Substitutions in a nanobody modelled against an ArsR family regulator

The nanobody covered a patch of loops, strands and helices on an ArsR family transcriptional regulator from Paraburkholderia terrae, where exposed aromatic and aliphatic side chains lay among polar and charged ones. Every structure and every effect on binding described here came from computation, not experiment.

Target sequence: MPALPRHDRLPDGSAQFQIVNEINIDVIHKALANPVRRNILGWLRSPQAYFQDQEFPLDFGVCAKSIDRRCGLAQSTVSEHLKTLLSANLITSRRISQCVFFNRNESVIQAFLKHAHAKL

Starting nanobody sequence: QVQLVESGGGLVQAGGSLRLSCAASGRGIVIYASGWFRQAPGKERDIVAAISSRTGSTYYADSVKGRFTISRDNAKNTVYLQMNSLKPEDTAVYYCNADFRYANSYNRYESWGQGTQVTVSS

Predicted starting complex, target first:
């Protein structure tokens, strides 16, 4: 199984993400086998269309509260969906102040799409 | 290999002003957003201000609203922080942050500057 991407943090708080283009195919398939998680991935493709009520600039990412509001589900339910997407490395997160912000992990998504095209 | 170079820090009296600059260098980059963060001794690094490259929309921490202004010059890939009415509580190392991709890739990356010291004396 390919190795999943990972993030490294330098000791002084500076960071450069290291992304390894190996993926866990089964984990990704399981993560995509849910319509809420597919919707979240789709909305994150076009944040300006779906999350215009967010005050923090959307180009940094979409905060958990914005995703909660869009889903219309209990916060704990959305949090578990986000954890599942994170575990599949289909999204990335960063914490800014008291909020967690999410973006699509395009290298993993593209690697998965290439795998699916070649094998399915 | 994006490099963020901060400048403009220093020592200033309370009530004074400073202007920080952060220039991003590197070939073939598309910056999504830039921000300023600060870390005071014994505290965690936290957001000060952020700006979208595409829309120009801004965010400010409550502690700096009305005193600090973030701006950017897209032609120079440079972000600025104008800091007015400085207080001793603003004393910190200020870090520039950029969220970007390379033009030939869809991968998102984050880069940080090495930081510039701002010291506000009474």
């Amino acid at each position: 199984m390919p190795a999943l991407p990972r993030h490294d943090r330098l000791p002084d708080g500076s960071a450069q993400f290291q992304i390894v283009n190996e993926i866990n195919i089964d984990v990704i398939h399981k993560a995509l086998a849910n319509p809420v998680r597919r919707n979240i991935l789709g909305w994150l493709r076009s944040p300006q269309a779906y999350f215009q009520d967010q005050e923090f600039p959307l180009d940094f990412g979409v905060c958990a509260k914005s995703i909660d509001r869009r889903c219309g589900l209990a916060q704990s339910t959305v949090s578990e969906h986000l954890k599942t997407l994170l575990s599949a490395n289909l999204i990335t997160s960063r914490r800014i102040s008291q909020c967690v912000f999410f973006n699509r992990n395009e290298s993993v998504i593209q690697a998965f799409l290439k795998h699916a095209h070649a094998k399915l | 290999q994006v490099q963020l170079v901060e400048s403009g820090g220093g020592l200033v009296q309370a009530g004074g002003s400073l202007r920080l600059s952060c220039a991003a260098s590197g070939r073939g980059i598309v910056i999504y957003a830039s921000g300023w963060f600060r870390q005071a001794p014994g505290k965690e690094r936290d957001i000060v201000a952020a700006i979208s490259s595409r829309t120009g929309s801004t965010y400010y921490a409550d502690s700096v609203k009305g005193r600090f202004t973030i701006s950017r010059d897209n032609a120079k890939n440079t972000v600025y922080l104008q800091m007015n009415s400085l207080k001793p509580e603003d004393t910190a190392v200020y870090y520039c942050n950029a969220d970007f991709r390379y033009a030939n890739s869809y991968n998102r990356y984050e880069s940080w500057g090495q930081g510039t010291q701002v010291t506000v004396s009474s």

Numbering is sequential along each chain rather than by an antibody scheme. Substituted residues always belong to the binder, and target residues are identified as such. Each step was built on and compared with the parent, the best design up to that point.

Step 1 put threonine in place of both Ser57 and Tyr59 in CDR2. Ser57 had grazed target Pro57, while Tyr59 had rested against target Phe56 and Pro57. Computationally, the variant bound far less favorably than the parent. It could not be placed reliably on the target. Loss of the aromatic ring was a plausible cause, although the two substitutions were not separated.

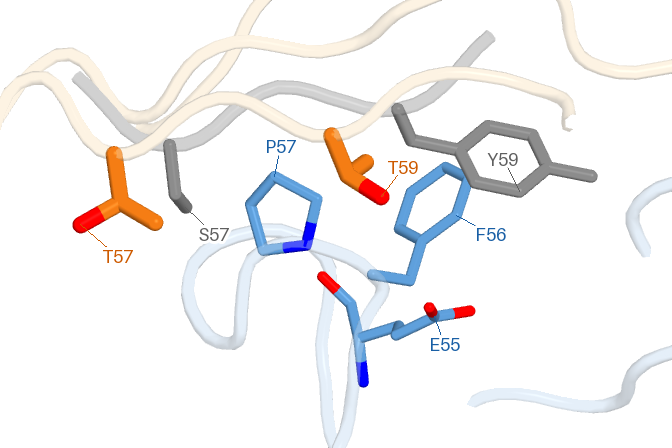
Threonine in place of Ser57 and Tyr59 near target Glu55, Phe56 and Pro57, with old side chains gray, new ones orange and target residues blue. Each close-up shows one of several predicted models, with close polar atoms joined by dashes; a bond that most other predictions lack is treated as absent in the text.

Step 2 evaluated asparagine in place of Glu110, a CDR3 residue that lay against target Arg94 and formed a salt bridge with it. The result was predicted to be about as tight a binder as the parent. The pose shifted and Asn110 only brushed the arginine, suggesting that the salt bridge was dispensable here.

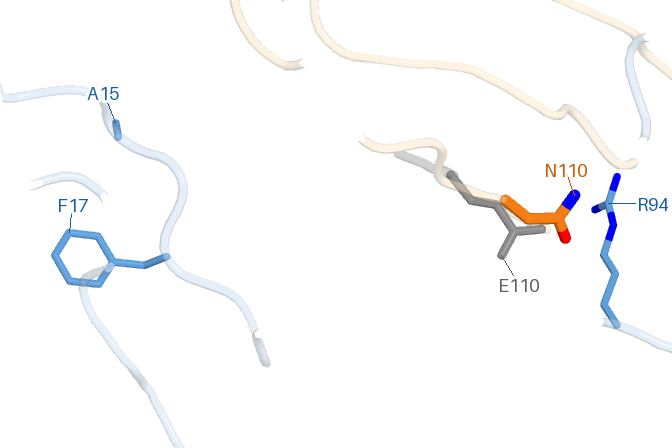
Asparagine in place of Glu110, with target Ala15, Phe17 and Arg94.

Step 3 introduced tryptophan alone in place of Ser57, at the edge of target Pro57. Against the parent, it likely lost on binding. No dependable pose emerged, perhaps because the large indole did not fit beside this target loop.

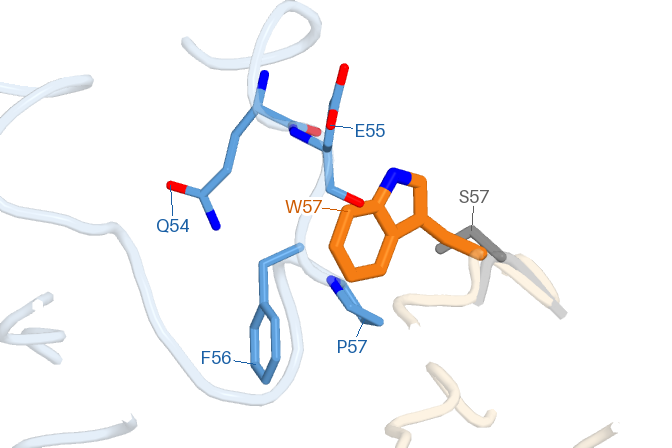
Tryptophan in place of Ser57, overlaid on the parent's pose beside target Gln54 to Pro57.

Step 4 placed tyrosine at Asn107 in CDR3, which had hydrogen-bonded to the side chain and backbone of target Ser107. In silico, this looked like a downgrade in binding. The variant's position was uncertain, and a bulky ring may have been unable to reproduce the close polar pairing.

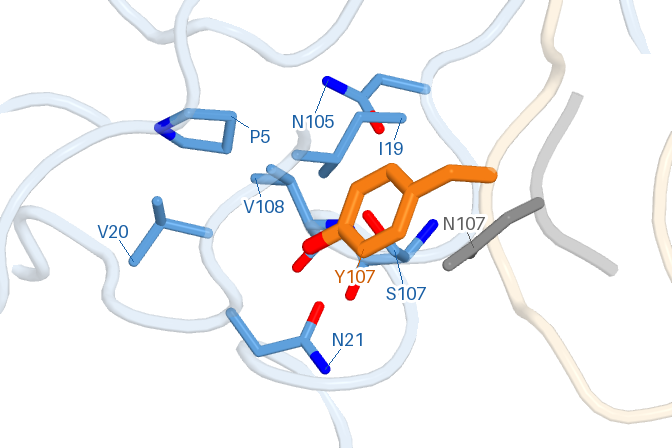
Tyrosine in place of Asn107, overlaid on the parent's pose near target Asn21, Asn105 and Ser107.

Step 5 put aspartate in place of Tyr59, the ring lying on target Phe56 and Pro57. The variant was computed to bind far less favorably than the parent, and no reliable complex was obtained. A short, charged side chain presumably made a poor cover for these nonpolar residues, consistent with step 1.

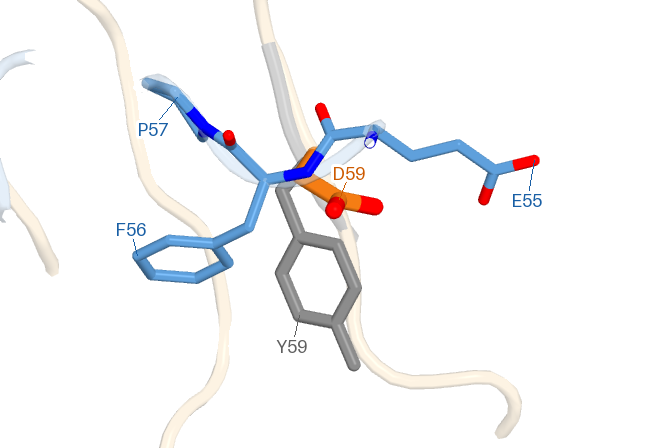
Aspartate in place of Tyr59, overlaid on the parent's pose at target Glu55, Phe56 and Pro57.

Step 6 evaluated leucine in place of both Ser57, which skimmed target Pro57, and Asn107, the hydrogen-bonding partner of target Ser107. The product was predicted to be a much looser binder than the parent. Its pose was unresolved. Leucine cannot form side-chain hydrogen bonds, but either substitution could have been responsible.

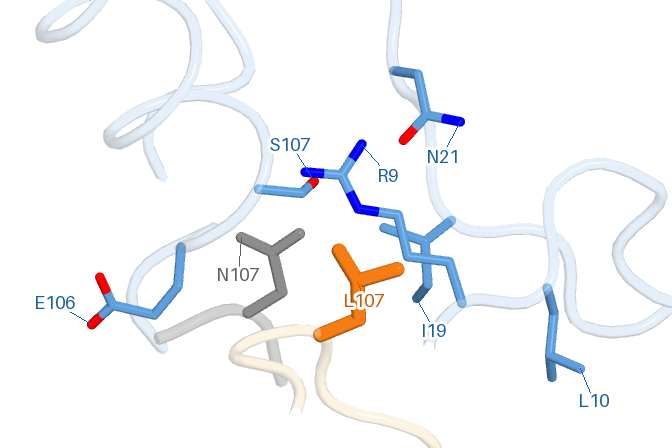
Leucine in place of Asn107, with target Ile19, Asn21, Glu106 and Ser107.

Step 7 introduced tryptophan in place of Tyr59, over target Phe56 and Pro57. Against the parent, it likely won on binding, and it was carried forward. Trp59 kept those contacts and also reached target Glu55. Given the threonine and aspartate variants, this loop appeared to favor a broad aromatic face.

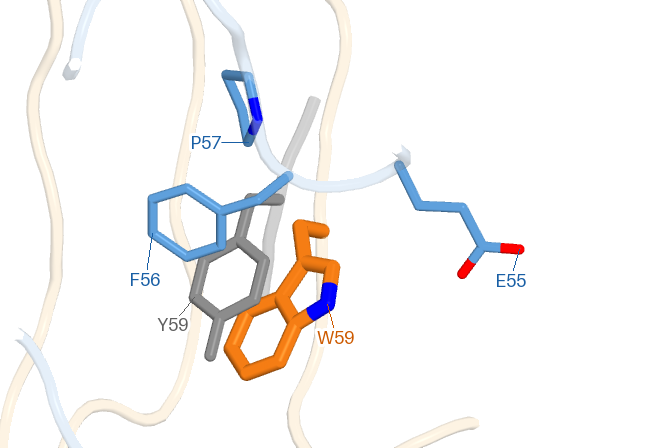
Tryptophan in place of Tyr59, with target Glu55, Phe56 and Pro57.

Step 8 put isoleucine in place of Asn104, a CDR3 residue without a persistent target contact. In silico, binding looked essentially unchanged, and the parent was kept. Isoleucine found no lasting partner either, so its hydrophobic surface probably went unused.

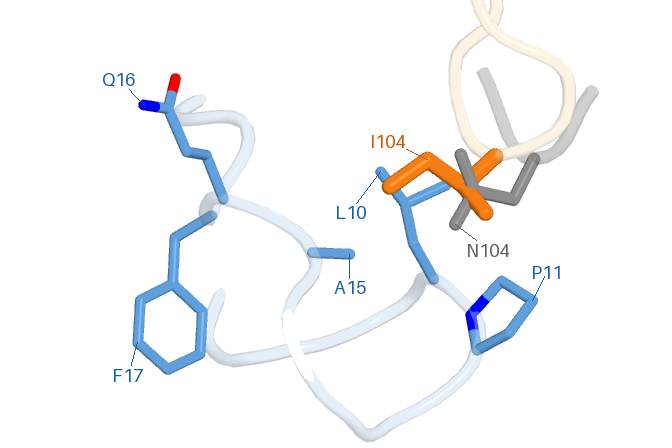
Isoleucine in place of Asn104, with target Leu10, Pro11 and Phe17.

Step 9 placed leucine at Ser111, another CDR3 residue that did not consistently meet the target. Computationally, the variant bound comparably to the parent and was not adopted. The pose moved, Leu111 grazed target Ser14, and binder Asp99 lost contact with target Phe60. These changes may have been minor or may have offset one another.

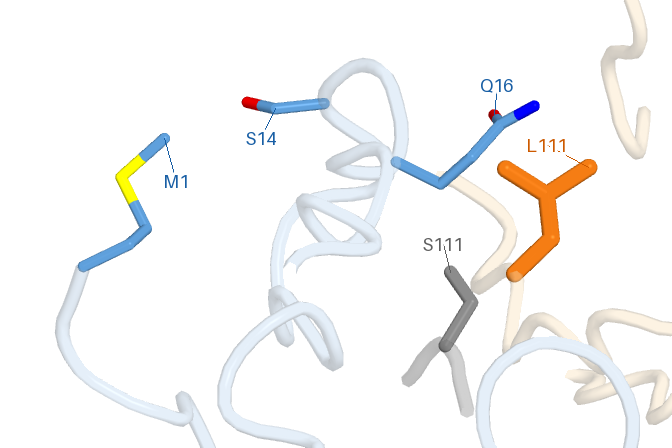
Leucine in place of Ser111, with target Met1, Ser14 and Gln16.

Step 10 evaluated leucine in place of Tyr106 in CDR3, which in the parent lay against Glu106, Ser107 and Gln110 of a target helix. The product was predicted to be a tighter binder and became the parent. In a shifted pose, Leu106 contacted target Glu106 and Gln110, while binder Asp99 lost its salt bridge to target Arg94. Leucine may have fitted the aliphatic portions of the helix side chains more closely, though the contacts alone did not explain the gain.

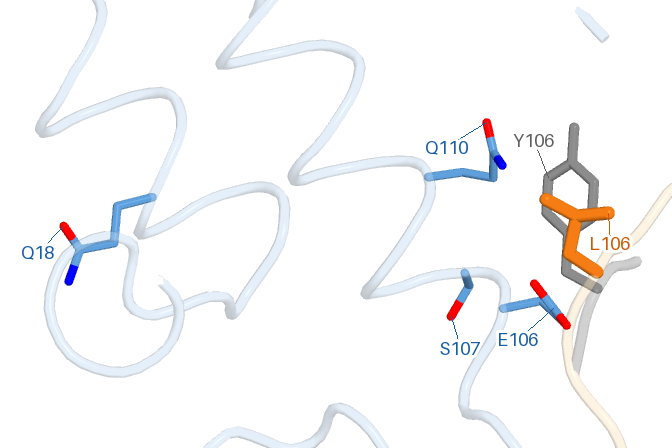
Leucine in place of Tyr106, with target Glu106, Ser107 and Gln110.

Step 11 introduced arginine in place of Ala50, a CDR2 residue nestled among target Phe56, Pro57 and Phe60. Against the parent, it likely lost on binding by a wide margin. No trustworthy pose was found. This snug, nonpolar site probably could not accommodate a long, charged side chain.

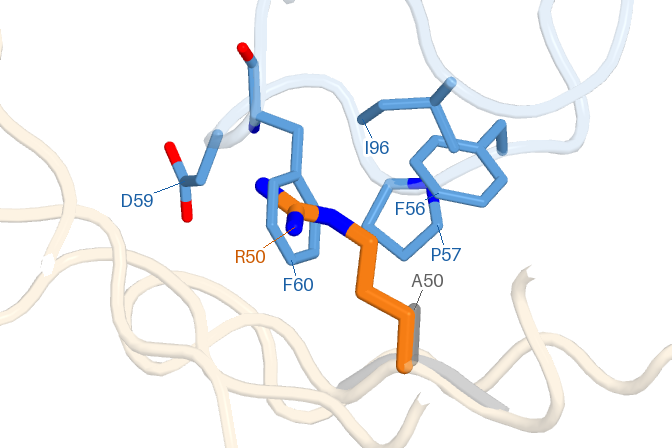
Arginine in place of Ala50, overlaid on the parent's pose among target Phe56, Pro57 and Phe60.

Step 12 combined aspartate in place of Asn104, which had no regular partner, with histidine in place of Leu106, which contacted target Glu106 and Gln110. In silico, the pair looked like a downgrade in binding. Asp104 stayed unengaged, and His106 only brushed target Glu106. The pose shifted, restoring the salt bridge from binder Asp99 to target Arg94, but binder Phe37 left target Ile96, and binder Asp46 and Asn107 lost their hydrogen bonds to target Ser97 and Ser107, respectively. Poorer seating on the helix may have contributed, although neither substitution was isolated.

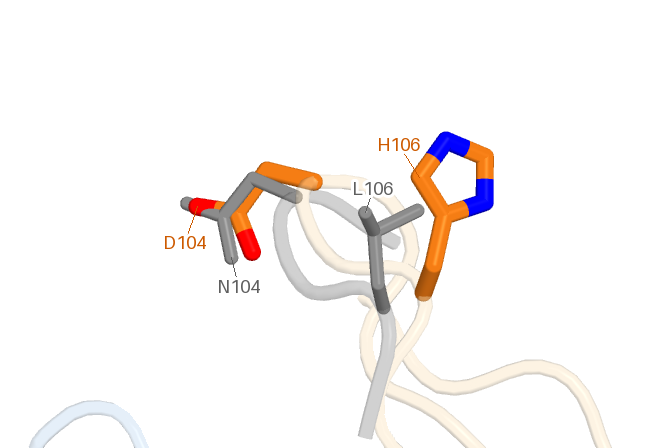
Aspartate in place of Asn104 and histidine in place of Leu106, with the parent overlaid on the new pose and no target residue near enough to draw.

Step 13 put aspartate in place of Gly35 in CDR1, which lightly touched target Phe60. The variant was computed to bind far less favorably than the parent. It had no well-defined pose, plausibly because a carboxylate was crowded against the aromatic ring where glycine had left room.

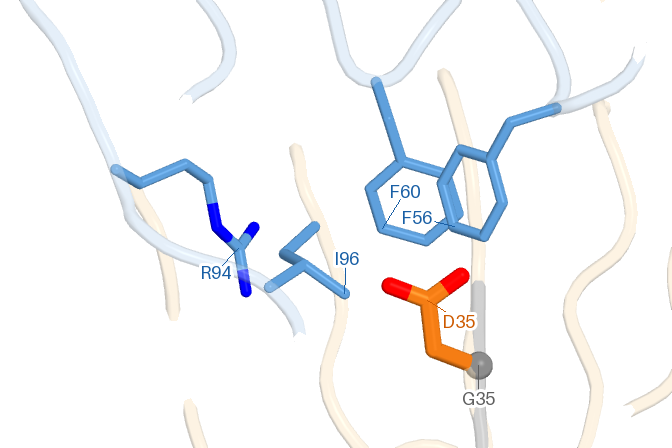
Aspartate in place of Gly35, overlaid on the parent's pose near target Phe56, Phe60 and Ile96.

Step 14 evaluated arginine in place of Ser34 in CDR1 with lysine in place of Arg108 in CDR3. Ser34 had grazed target Phe60, and Arg108 had hydrogen-bonded to the target's Asp59 backbone and to its Asn103, against which it also rested. The product was predicted to be a much looser binder than the parent. Arg34 still only grazed the ring, and Lys108 kept just the hydrogen bond to target Asn103. At target Arg94, binder Asp99 regained its salt bridge while binder Asn97 lost its hydrogen bond. Lysine may have been unable to span both partners as the guanidinium had, but Arg34 could also have been costly.

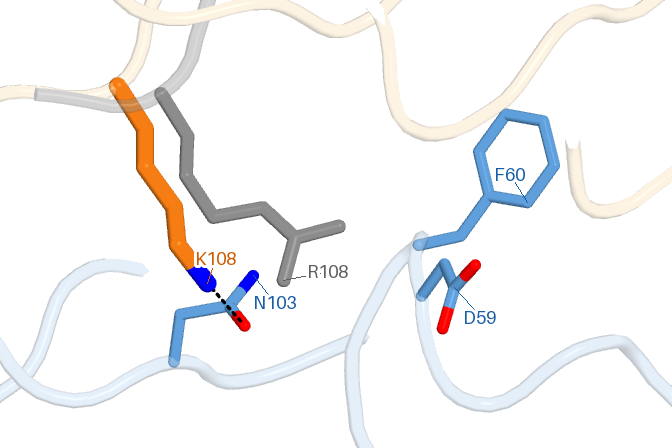
Lysine in place of Arg108, with target Asp59, Phe60 and Asn103.

Step 15 paired histidine in place of Arg108, the link between target Asp59 and Asn103, with phenylalanine in place of Glu110, the salt-bridge partner of target Arg94. Against the parent, the pair likely lost heavily on binding, and the complex could not be modelled with confidence. Since the salt bridge had seemed dispensable in step 2, loss of the arginine was a reasonable suspect, although the bulk of Phe110 was not excluded.

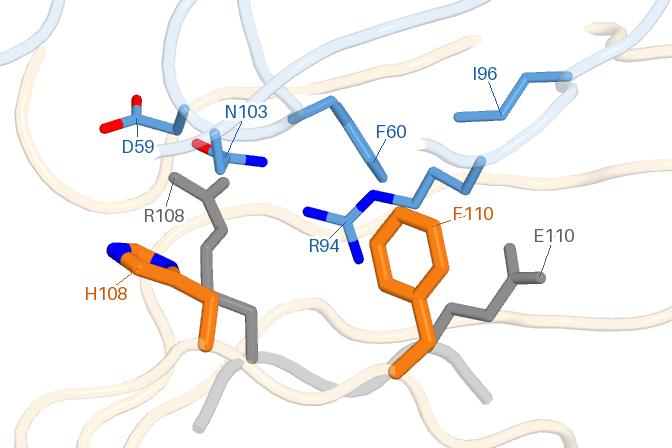
Histidine in place of Arg108 and phenylalanine in place of Glu110, with target Asp59, Arg94 and Asn103.

Step 16 put aspartate in place of Asn107, which hydrogen-bonded to target Ser107. In silico, this looked like an upgrade in binding, and it was retained. Asp107 kept the same contact, so the reason was not evident from the contacts. A carboxylate may have accepted the hydrogen bond more strongly while preserving the compact, polar character that tyrosine and leucine lacked.

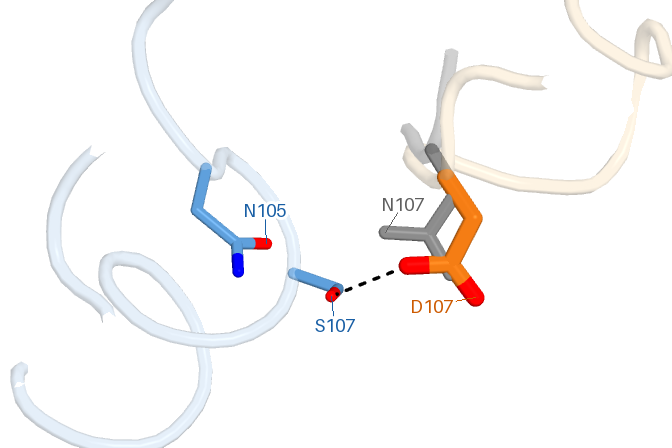
Aspartate in place of Asn107, with target Asn105 and Ser107.

Step 17 combined tyrosine in place of Thr58, a CDR2 residue with no sustained contact, and serine in place of Asp99, a CDR3 residue resting on target Phe60. Computationally, the variant bound more favorably than the parent, and both substitutions were kept. Tyr58 brushed target Glu55 and Pro57, and Ser99 stayed against target Phe60. Binder Arg54 and Glu110 gained close packing with target Asp59 and Arg94, respectively. Added loop coverage or removal of a charge beside the aromatic ring could have helped, but their contributions were not separated.

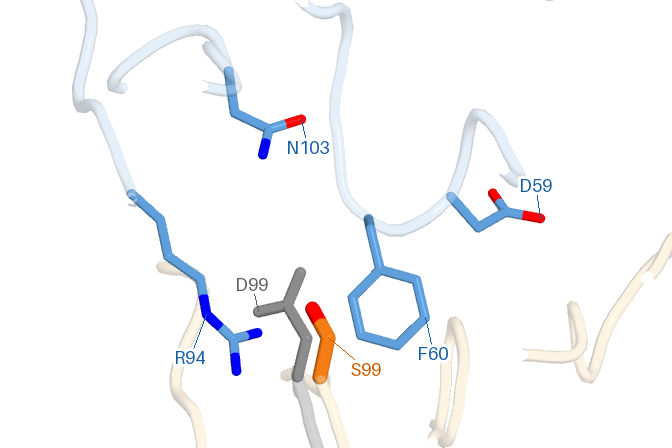
Serine in place of Asp99, with target Asp59, Phe60, Arg94 and Asn103.

This variant was the best overall, differing from the start by Tyr58, Trp59, Ser99, Leu106 and Asp107. Its interface was modelled with confidence, and its predicted binding was far better than that of the starting nanobody.

Final nanobody sequence: QVQLVESGGGLVQAGGSLRLSCAASGRGIVIYASGWFRQAPGKERDIVAAISSRTGSYWYADSVKGRFTISRDNAKNTVYLQMNSLKPEDTAVYYCNASFRYANSLDRYESWGQGTQVTVSS

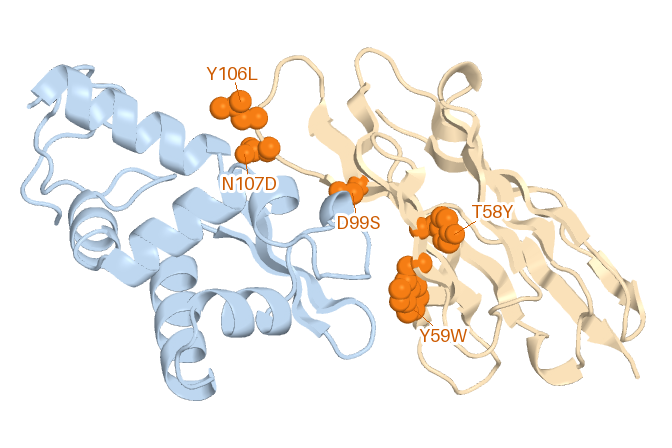
The final complex, with the target pale blue, the binder pale orange and side chains that differ from the start as orange spheres.

The predictions favored a large aromatic side chain at binder position 59, over target Glu55, Phe56 and Pro57, with small residues at binder positions 35 and 50 near target Phe60. At the target helix, they favored leucine at binder position 106 and a compact hydrogen-bond acceptor, preferably aspartate, at 107. Binder Tyr58 and Ser99 were supported only as a pair, and keeping binder Arg108 between target Asp59 and Asn103 only by double substitutions. Other binder contacts were present in the final model but never varied: Tyr32, Ala33, Ser52 and Arg54 around target Asp59, Asn97 at target Arg94, and framework Phe37, Asp46 and Ile47 around target Ile96 and Ser97.

The predictions argued against charged side chains at binder positions 35, 50 and 59, and against bulky rings at 57 and 107. Hydrophobic residues at binder positions 104 and 111 brought no clear benefit, and preserving salt bridges to target Arg94 appeared to matter less than fitting the target's nonpolar loop and its helix.